The antibody in this series covers a mixed surface on its target, a RelE/ParE family toxin from a type II toxin-antitoxin system of Morganellaceae. The site takes in an N-terminal strand, the faces of nearby helices and a loop bearing a tryptophan. Every structure and binding effect described here comes from computation, not from experiment.

Target sequence: MFELSVIKAAEKEIMKLPAGLKAEMLTGLETLRKYGAFLKEPVVRDLHRDGLKELRIRSHEGCARGVFFFYWGNHIIIVHVFQKKTQKTPKQVLELAHERMKEMIRRLK

Starting antibody Fv: VH: QVQLVQSGAEVKKPGASVKVSCKAFGYTEVSSNIHWVRQAPGQGLEWVGWINLFLGSTNYAQKFQGRVTMTRDTSISTAYMELSRLRSDDTAVYYCARSINPRIALSIWGQGTMVTVSS VL: DIQMTQSPSSVSASVGDRVTIACRASESASKYLNWYQQRPGKAPQLLIYAASRLQSGVPSRFSGSGSGTDFTLTINSLQPEDFATYYCQQGYGGSWTFGGGTKLEIK

Structure prediction before any mutation:
Amino acid sequence: MFELSVIKAAEKEIMKLPAGLKAEMLTGLETLRKYGAFLKEPVVRDLHRDGLKELRIRSHEGCARGVFFFYWGNHIIIVHVFQKKTQKTPKQVLELAHERMKEMIRRLK
Amino acid sequence: QVQLVQSGAEVKKPGASVKVSCKAFGYTEVSSNIHWVRQAPGQGLEWVGWINLFLGSTNYAQKFQGRVTMTRDTSISTAYMELSRLRSDDTAVYYCARSINPRIALSIWGQGTMVTVSS
Amino acid sequence: DIQMTQSPSSVSASVGDRVTIACRASESASKYLNWYQQRPGKAPQLLIYAASRLQSGVPSRFSGSGSGTDFTLTINSLQPEDFATYYCQQGYGGSWTFGGGTKLEIK
Repeated sequence: MFELSVIKAAEKEIMKLPAGLKAEMLTGLETLRKYGAFLKEPVVRDLHRDGLKELRIRSHEGCARGVFFFYWGNHIIIVHVFQKKTQKTPKQVLELAHERMKEMIRRLK
Repeated sequence: QVQLVQSGAEVKKPGASVKVSCKAFGYTEVSSNIHWVRQAPGQGLEWVGWINLFLGSTNYAQKFQGRVTMTRDTSISTAYMELSRLRSDDTAVYYCARSINPRIALSIWGQGTMVTVSS
Repeated sequence: DIQMTQSPSSVSASVGDRVTIACRASESASKYLNWYQQRPGKAPQLLIYAASRLQSGVPSRFSGSGSGTDFTLTINSLQPEDFATYYCQQGYGGSWTFGGGTKLEIK
């Protein structure tokens, strides 16, 4: 079993999701907390950037993603949540999540 | 500065329930768990469980499974611990505690709430 | 659950002494072992996290070491304010557990 933390910016992003996607995201985060590193494709995808991974969520309202990393092996930190739309590029999303991860690691040291 | 403030002392009879509150003050960068730890008079510390303030998920020590319920109200940044079917050996000081950062350590503690169970 | 066995249960010492307190886990806790100080009538206070890291504001006379199953807290040159009860706590397992405590008393 893992501990899971959500940074305040990601909390706000979760709360802005459409109701169905928000409900599925909260359920997905609980599943992630429970199973952690045992979750694999298609539920969790490795982003191949300094340990960043994404949780993949679907509802009738579309798709959402939760970007996270493992800290100290058993702690999951959620750094970015977004609804997948054509206007955001993968690079833009990855850079934001990566900057948030670096800031969080800096604060944890 | 981050601070946890608990509700006042309680005196209860065996078989009753008690609900202790823990209000969080101050800004934190992450939502993490609020832990509950108790200490019977003259005894050591005993972990009761945790609740996540944002998600509402809980984890209880096996000893308390079925008797403890932890809840929260995010609008007032408050966690609650309710212990039911009280007995005399539940007499203890109940602390809430948390980490400022997710370092899996309890760096901030409430002042404690004495719960006395007596007939 | 990971059980924590703390020894000794009490120790008498004088100001200026060096004291070592041991904590043993029933299975590996990796380095997720914390130490707390509790003065009479007060809430516990974090001293050491991650086995060996000092919490902000803790005097350098406190140190921690170990990983896996064997951990120690060392207090060099005891001061009057150090007479208190000390607890180890593991946070690696699904349930958190505390050691039984070590009461440090003035000789």

Antibody residues are marked HC (heavy chain) or LC (light chain) and numbered sequentially along each chain. At the start, HC S31 hydrogen-bonds to the target's N-terminal strand, HC F54 lies against a largely nonpolar patch, HC P102 rests on target H75, I77 and L108, and several LC residues gather around target W72. Each mutant is made from and compared with the baseline, meaning the best design so far.

## Mutant 1: LC W96->Y

LC W96, in CDR-L3, only grazes target E3 on the N-terminal strand. Replacing it with tyrosine probably improves binding, according to the model. The tyrosine lies against E3 and hydrogen-bonds to it, although HC S31 loses its bond to target E11. A hydroxyl at the tip of a ring seems well placed to reach the carboxylate. This mutant becomes the baseline.

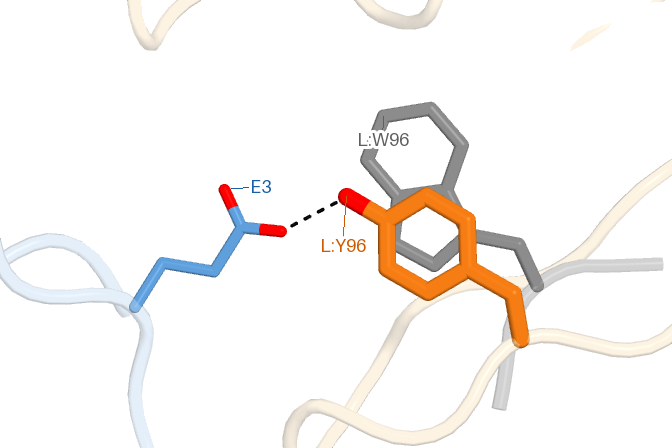
LC W96->Y beside target E3, with the old side chain in gray, the new one in orange and the target in blue. Here and below, any dashes link polar atoms that lie close in one sampled model; a bond that most other predictions lack is treated as absent in the text.

## Mutant 2: HC S57->W

HC S57, in CDR-H2, makes marginal contact with the helical target residues E30 and R33. Predicted affinity for the HC S57->W variant goes down. The indole spreads across target L4, L29, E30 and R33, but HC V30 leaves target I7, and HC S31 loses hydrogen bonds to target S5 and V6. The added bulk may pry CDR-H1 from the strand, so serine stays.

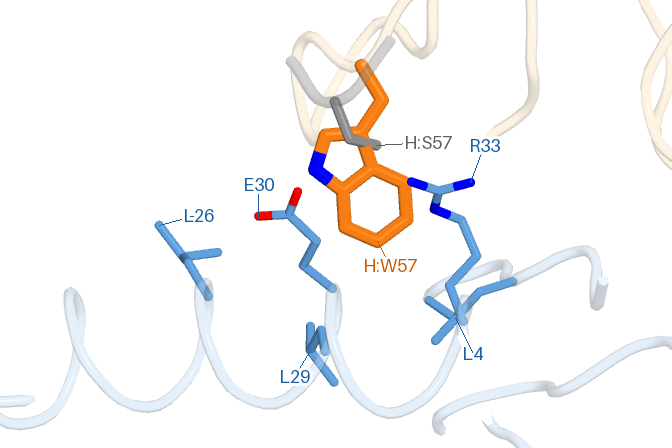
HC S57->W with target L4, L26, L29, E30 and R33.

## Mutant 3: HC S57->D

The same serine, at the fringe of target E30 and R33, now becomes aspartate. The modelled effect on binding is unfavorable. Aspartate forms a salt bridge with R33, yet HC V30 again loses target I7. The bridge may not repay the cost of desolvating a charge near E30, and both replacements suggest that changes here can unsettle CDR-H1.

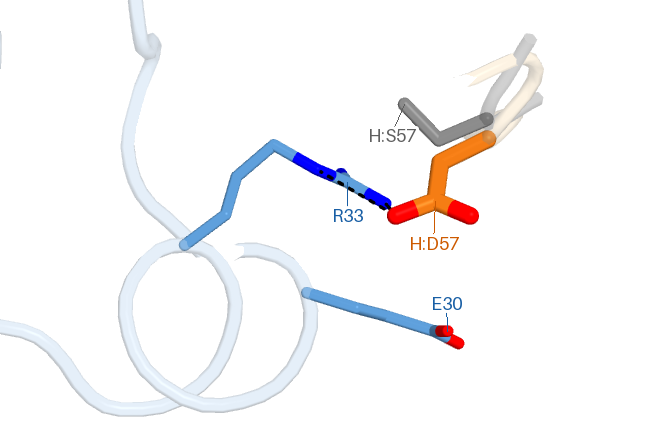
HC S57->D with target E30 and R33.

## Mutant 4: LC Y96->T

LC Y96 both presses against target E3 and hydrogen-bonds to it. Given LC Y96->T, the variant is expected to fall short of the baseline in binding the target. Threonine makes no lasting target contact, and HC Y27 also slips off target K8. A hydroxyl alone appears insufficient without the length to reach E3, and tyrosine is retained.

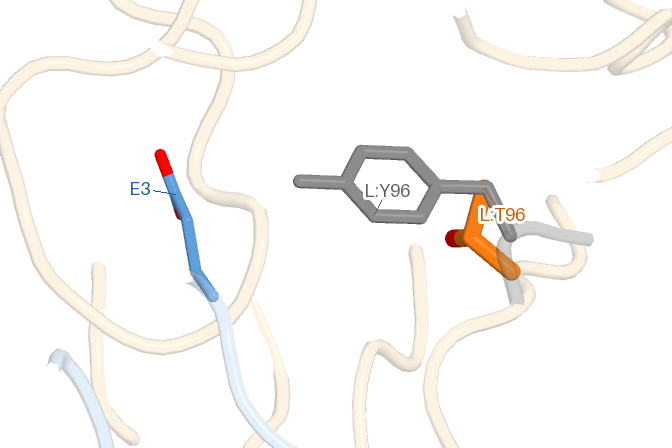
LC Y96->T with target E3.

## Mutant 5: LC Y32->W

LC Y32, in CDR-L1, sits against target W72 and N74 and hydrogen-bonds to the W72 backbone. Against the baseline, the predicted binding outcome for LC Y32->W is a wash. The new ring contacts target W72 and G73 but gives up the hydrogen bond. Its broader surface may roughly offset that loss. The replacement is not kept.

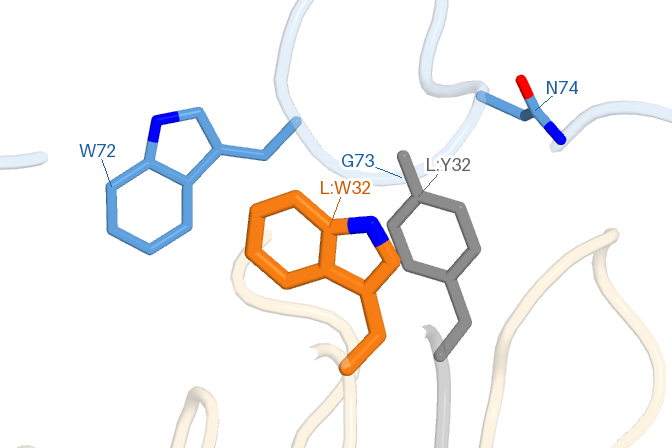
LC Y32->W with target W72, G73 and N74.

## Mutant 6: HC R103->I

HC R103, in CDR-H3, lies along the aromatic target residues Y71 and W72. Applied to the baseline, HC R103->I is predicted to favor binding. Isoleucine touches the same pair, while HC S31 loses a hydrogen bond to target S5, so added contacts do not account for the gain. A compact hydrocarbon plausibly covers these rings without the cost of partly burying a charge. It joins LC Y96 in the baseline.

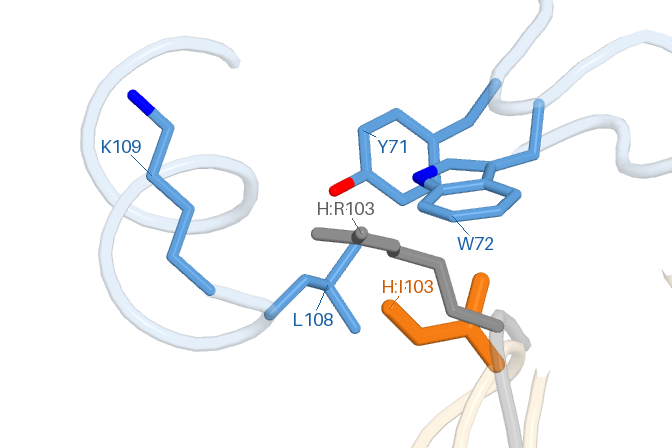
HC R103->I with target Y71, W72, L108 and K109.

## Mutant 7: LC G93->A

LC G93, in CDR-L3, brushes target M1 and N74. In the model, LC G93->A probably makes no difference to binding. Alanine has only faint contact with M1, suggesting that its methyl group is tolerated but finds little to rest on. Glycine remains.

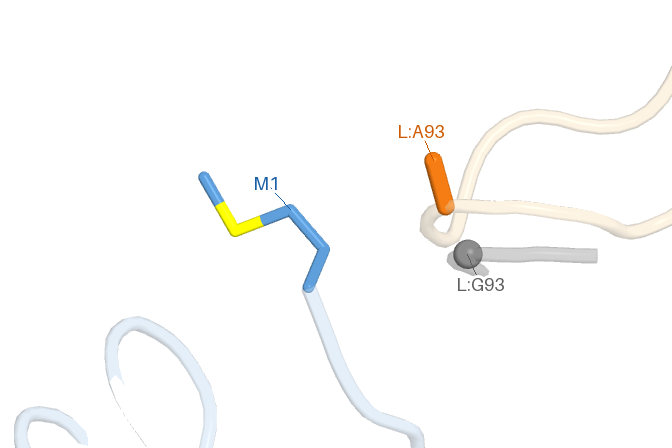
LC G93->A with target M1.

## Mutant 8: HC I103->N

Asparagine, similar in size but polar, replaces the isoleucine that covers target Y71 and W72. Predicted affinity for this variant drops. Asparagine leaves both rings and only skims target H75. Elsewhere, HC N52 gains a hydrogen bond to the target L4 backbone and HC P102 meets target I77, but these apparently cannot make up for the lost nonpolar contact.

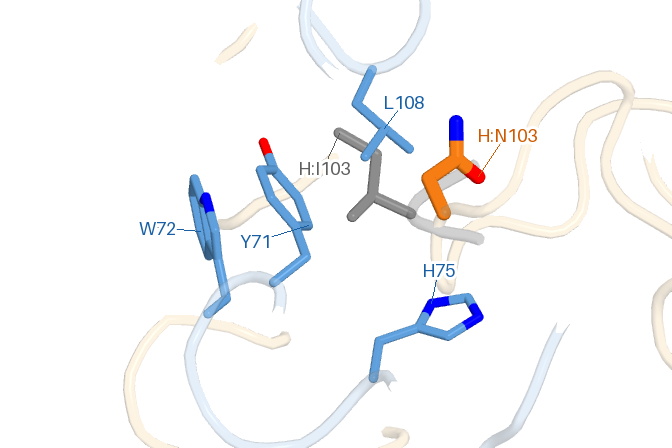
HC I103->N with target Y71, W72, H75 and L108.

## Mutant 9: LC A50->K

LC A50, in CDR-L2, is one of the residues flanking target W72. For LC A50->K, the computed effect on binding is negligible. Lysine keeps that contact, and HC S31 regains its bond to target S5. The lysine's hydrocarbon stem may simply stand in for the methyl group, with no salt bridge for its charge. The baseline keeps alanine.

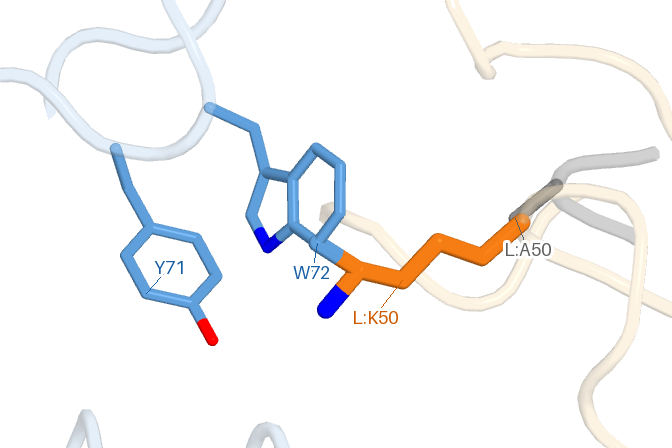
LC A50->K with target Y71 and W72.

## Mutant 10: HC N33->D

HC N33, in CDR-H1, hydrogen-bonds to target E3. With aspartate in its place, the variant is expected to bind less well than the baseline. The new carboxylate forms a salt bridge with target R33 but sits close to the negative charge of E3. Despite some added CDR-H2 contacts, HC P102 loses target H75 and HC Y27 loses target K8. Trading a hydrogen bond for charge repulsion is the likely cause.

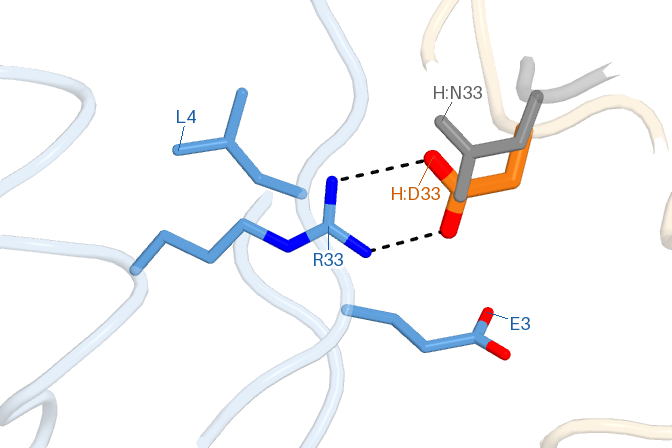
HC N33->D with target E3, L4 and R33.

## Mutant 11: HC T58->M

HC T58, in CDR-H2, scarcely reaches target R33. The predicted binding outcome for HC T58->M is neither a gain nor a loss. Methionine engages R33 just as little, so the position seems too peripheral for the extra length to matter. Threonine stays.

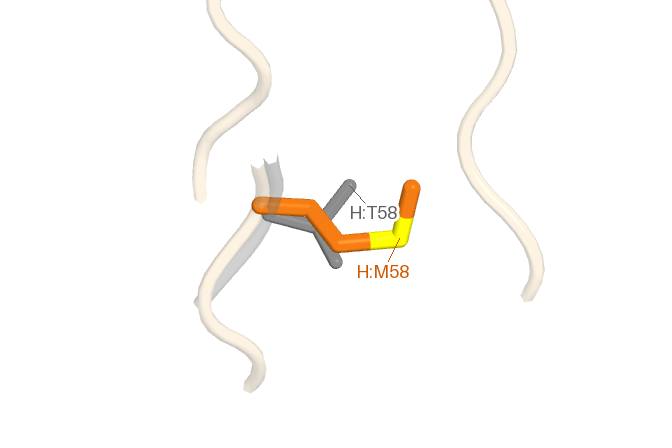
HC T58->M, with no target residue near enough to be drawn.

## Mutant 12: HC I103->Y

Tyrosine now takes the place of HC I103 against target Y71 and W72. Applied to the baseline, this replacement is computed to disfavor binding. The ring keeps both partners and adds target L108, while new hydrogen bonds appear elsewhere, to target L4, G73 and N74. The contacts do not explain the loss, though a large, rigid ring might fit less comfortably than isoleucine.

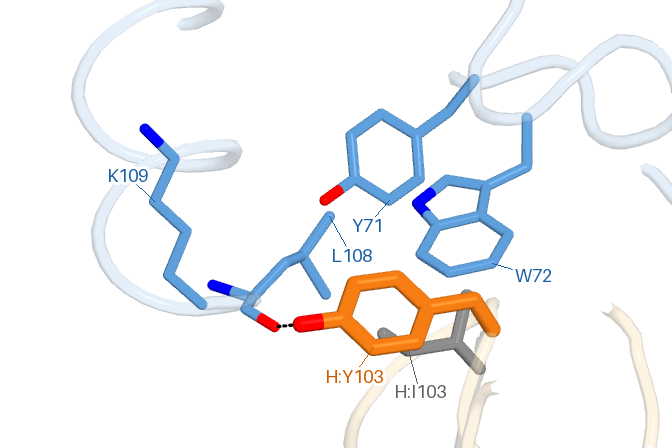
HC I103->Y with target Y71, W72, L108 and K109.

## Mutant 13: LC G94->A

LC G94, in CDR-L3, lies just within reach of target M1 and E3. The prediction is that LC G94->A probably impairs binding. Alanine has no consistent target contact, although HC N52 and LC Y32 gain bonds to the target backbone. The cause may lie within the loop, since glycine allows backbone angles that strain alanine. Glycine is retained.

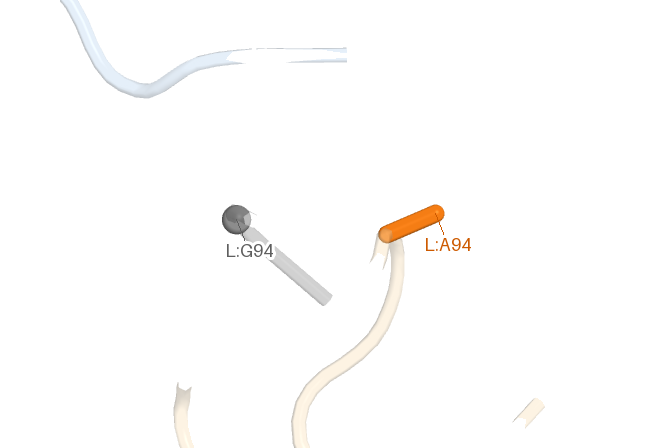
LC G94->A, with the old binder laid onto the new pose and no target residue near enough to be drawn.

## Mutant 14: LC Y32->H

Histidine replaces LC Y32, which contacts target W72 and N74 and bonds to the W72 backbone. Predicted affinity for this variant goes up. Histidine preserves both the packing and the hydrogen bond at W72. The backbones of LC G91 and LC Y92 now bond to N74, while LC R53 loses contact with W72. A ring smaller than tyrosine or tryptophan may give CDR-L3 room to meet the target loop. The replacement enters the baseline.

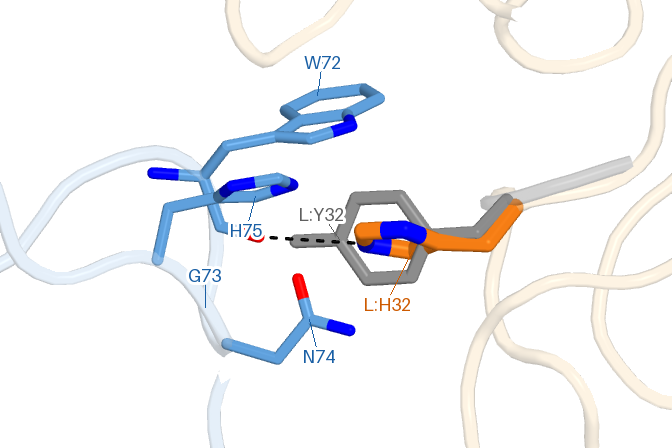
LC Y32->H with target W72, G73, N74 and H75.

## Mutant 15: HC I103->P

HC I103, still resting on target Y71 and W72, becomes proline, directly after HC P102. Given this replacement, the variant is expected to trail the baseline in binding. The new proline contacts target Y71 and L108, and its backbone bonds to target H75, while HC I104 takes over at W72. However, HC P102 loses its hold on H75, and HC L55 leaves target V6. Consecutive prolines may force CDR-H3 into a less suitable shape, and isoleucine stays.

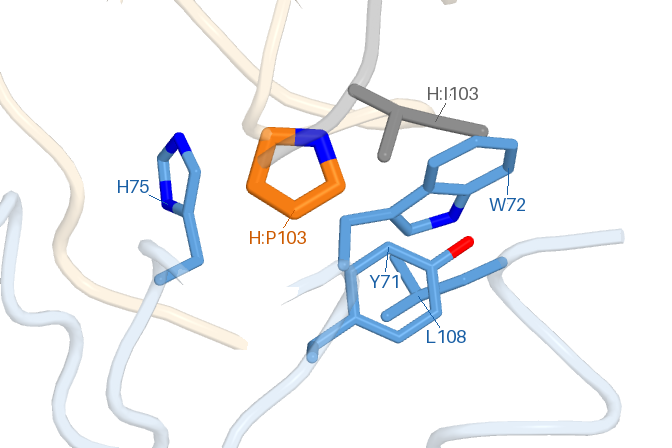
HC I103->P with target Y71, W72, H75 and L108.

## The resulting design

The best design is LC W96->Y/HC R103->I/LC Y32->H. It is predicted to bind far better than the starting antibody, and its interface is modelled with confidence.

Final sequence: VH: QVQLVQSGAEVKKPGASVKVSCKAFGYTEVSSNIHWVRQAPGQGLEWVGWINLFLGSTNYAQKFQGRVTMTRDTSISTAYMELSRLRSDDTAVYYCARSINPIIALSIWGQGTMVTVSS VL: DIQMTQSPSSVSASVGDRVTIACRASESASKHLNWYQQRPGKAPQLLIYAASRLQSGVPSRFSGSGSGTDFTLTINSLQPEDFATYYCQQGYGGSYTFGGGTKLEIK

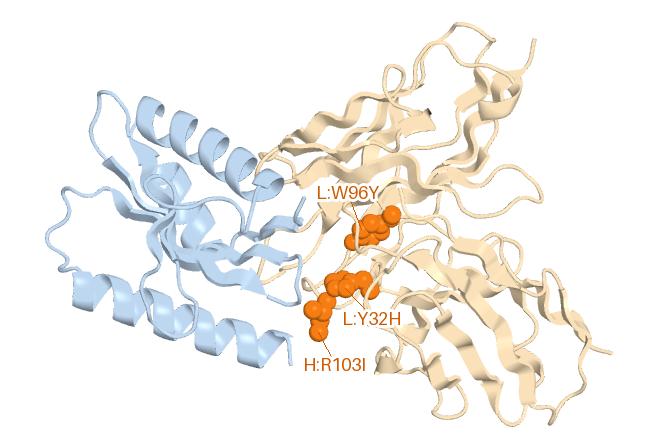
The whole final complex, with the target in pale blue, the antibody in pale orange and the side chains that differ from the start as orange spheres.

The predictions favor a binder that holds both the N-terminal strand and the loop around target W72. Target E3 is best served by neutral hydrogen-bond donors that can reach it, namely tyrosine at LC 96 and asparagine at HC 33. Target Y71 and W72 favor a compact, branched hydrocarbon at HC 103, where isoleucine outranks arginine, asparagine, tyrosine and proline. At LC 32, a small hydrogen-bonding ring does best, accompanied by CDR-L3 backbone bonds to target N74.

Much of the remaining modelled interface rests on positions not varied here. Acidic HC E29 pairs with target R107, small polar HC S31 bonds to the strand, aromatic HC F54 covers target I14 and M15, and HC P102 sits against target H75, I77 and L108.

The predictions argue against a negative charge beside target E3, a short side chain at LC 96, bulk or acidity at HC 57, and even an added methyl at LC 94. The replacements tried at LC 50, LC 93 and HC 58 offer no expected benefit. A new salt bridge or a wider contact patch does not by itself raise predicted affinity, so each is best weighed against what the rest of the interface gives up.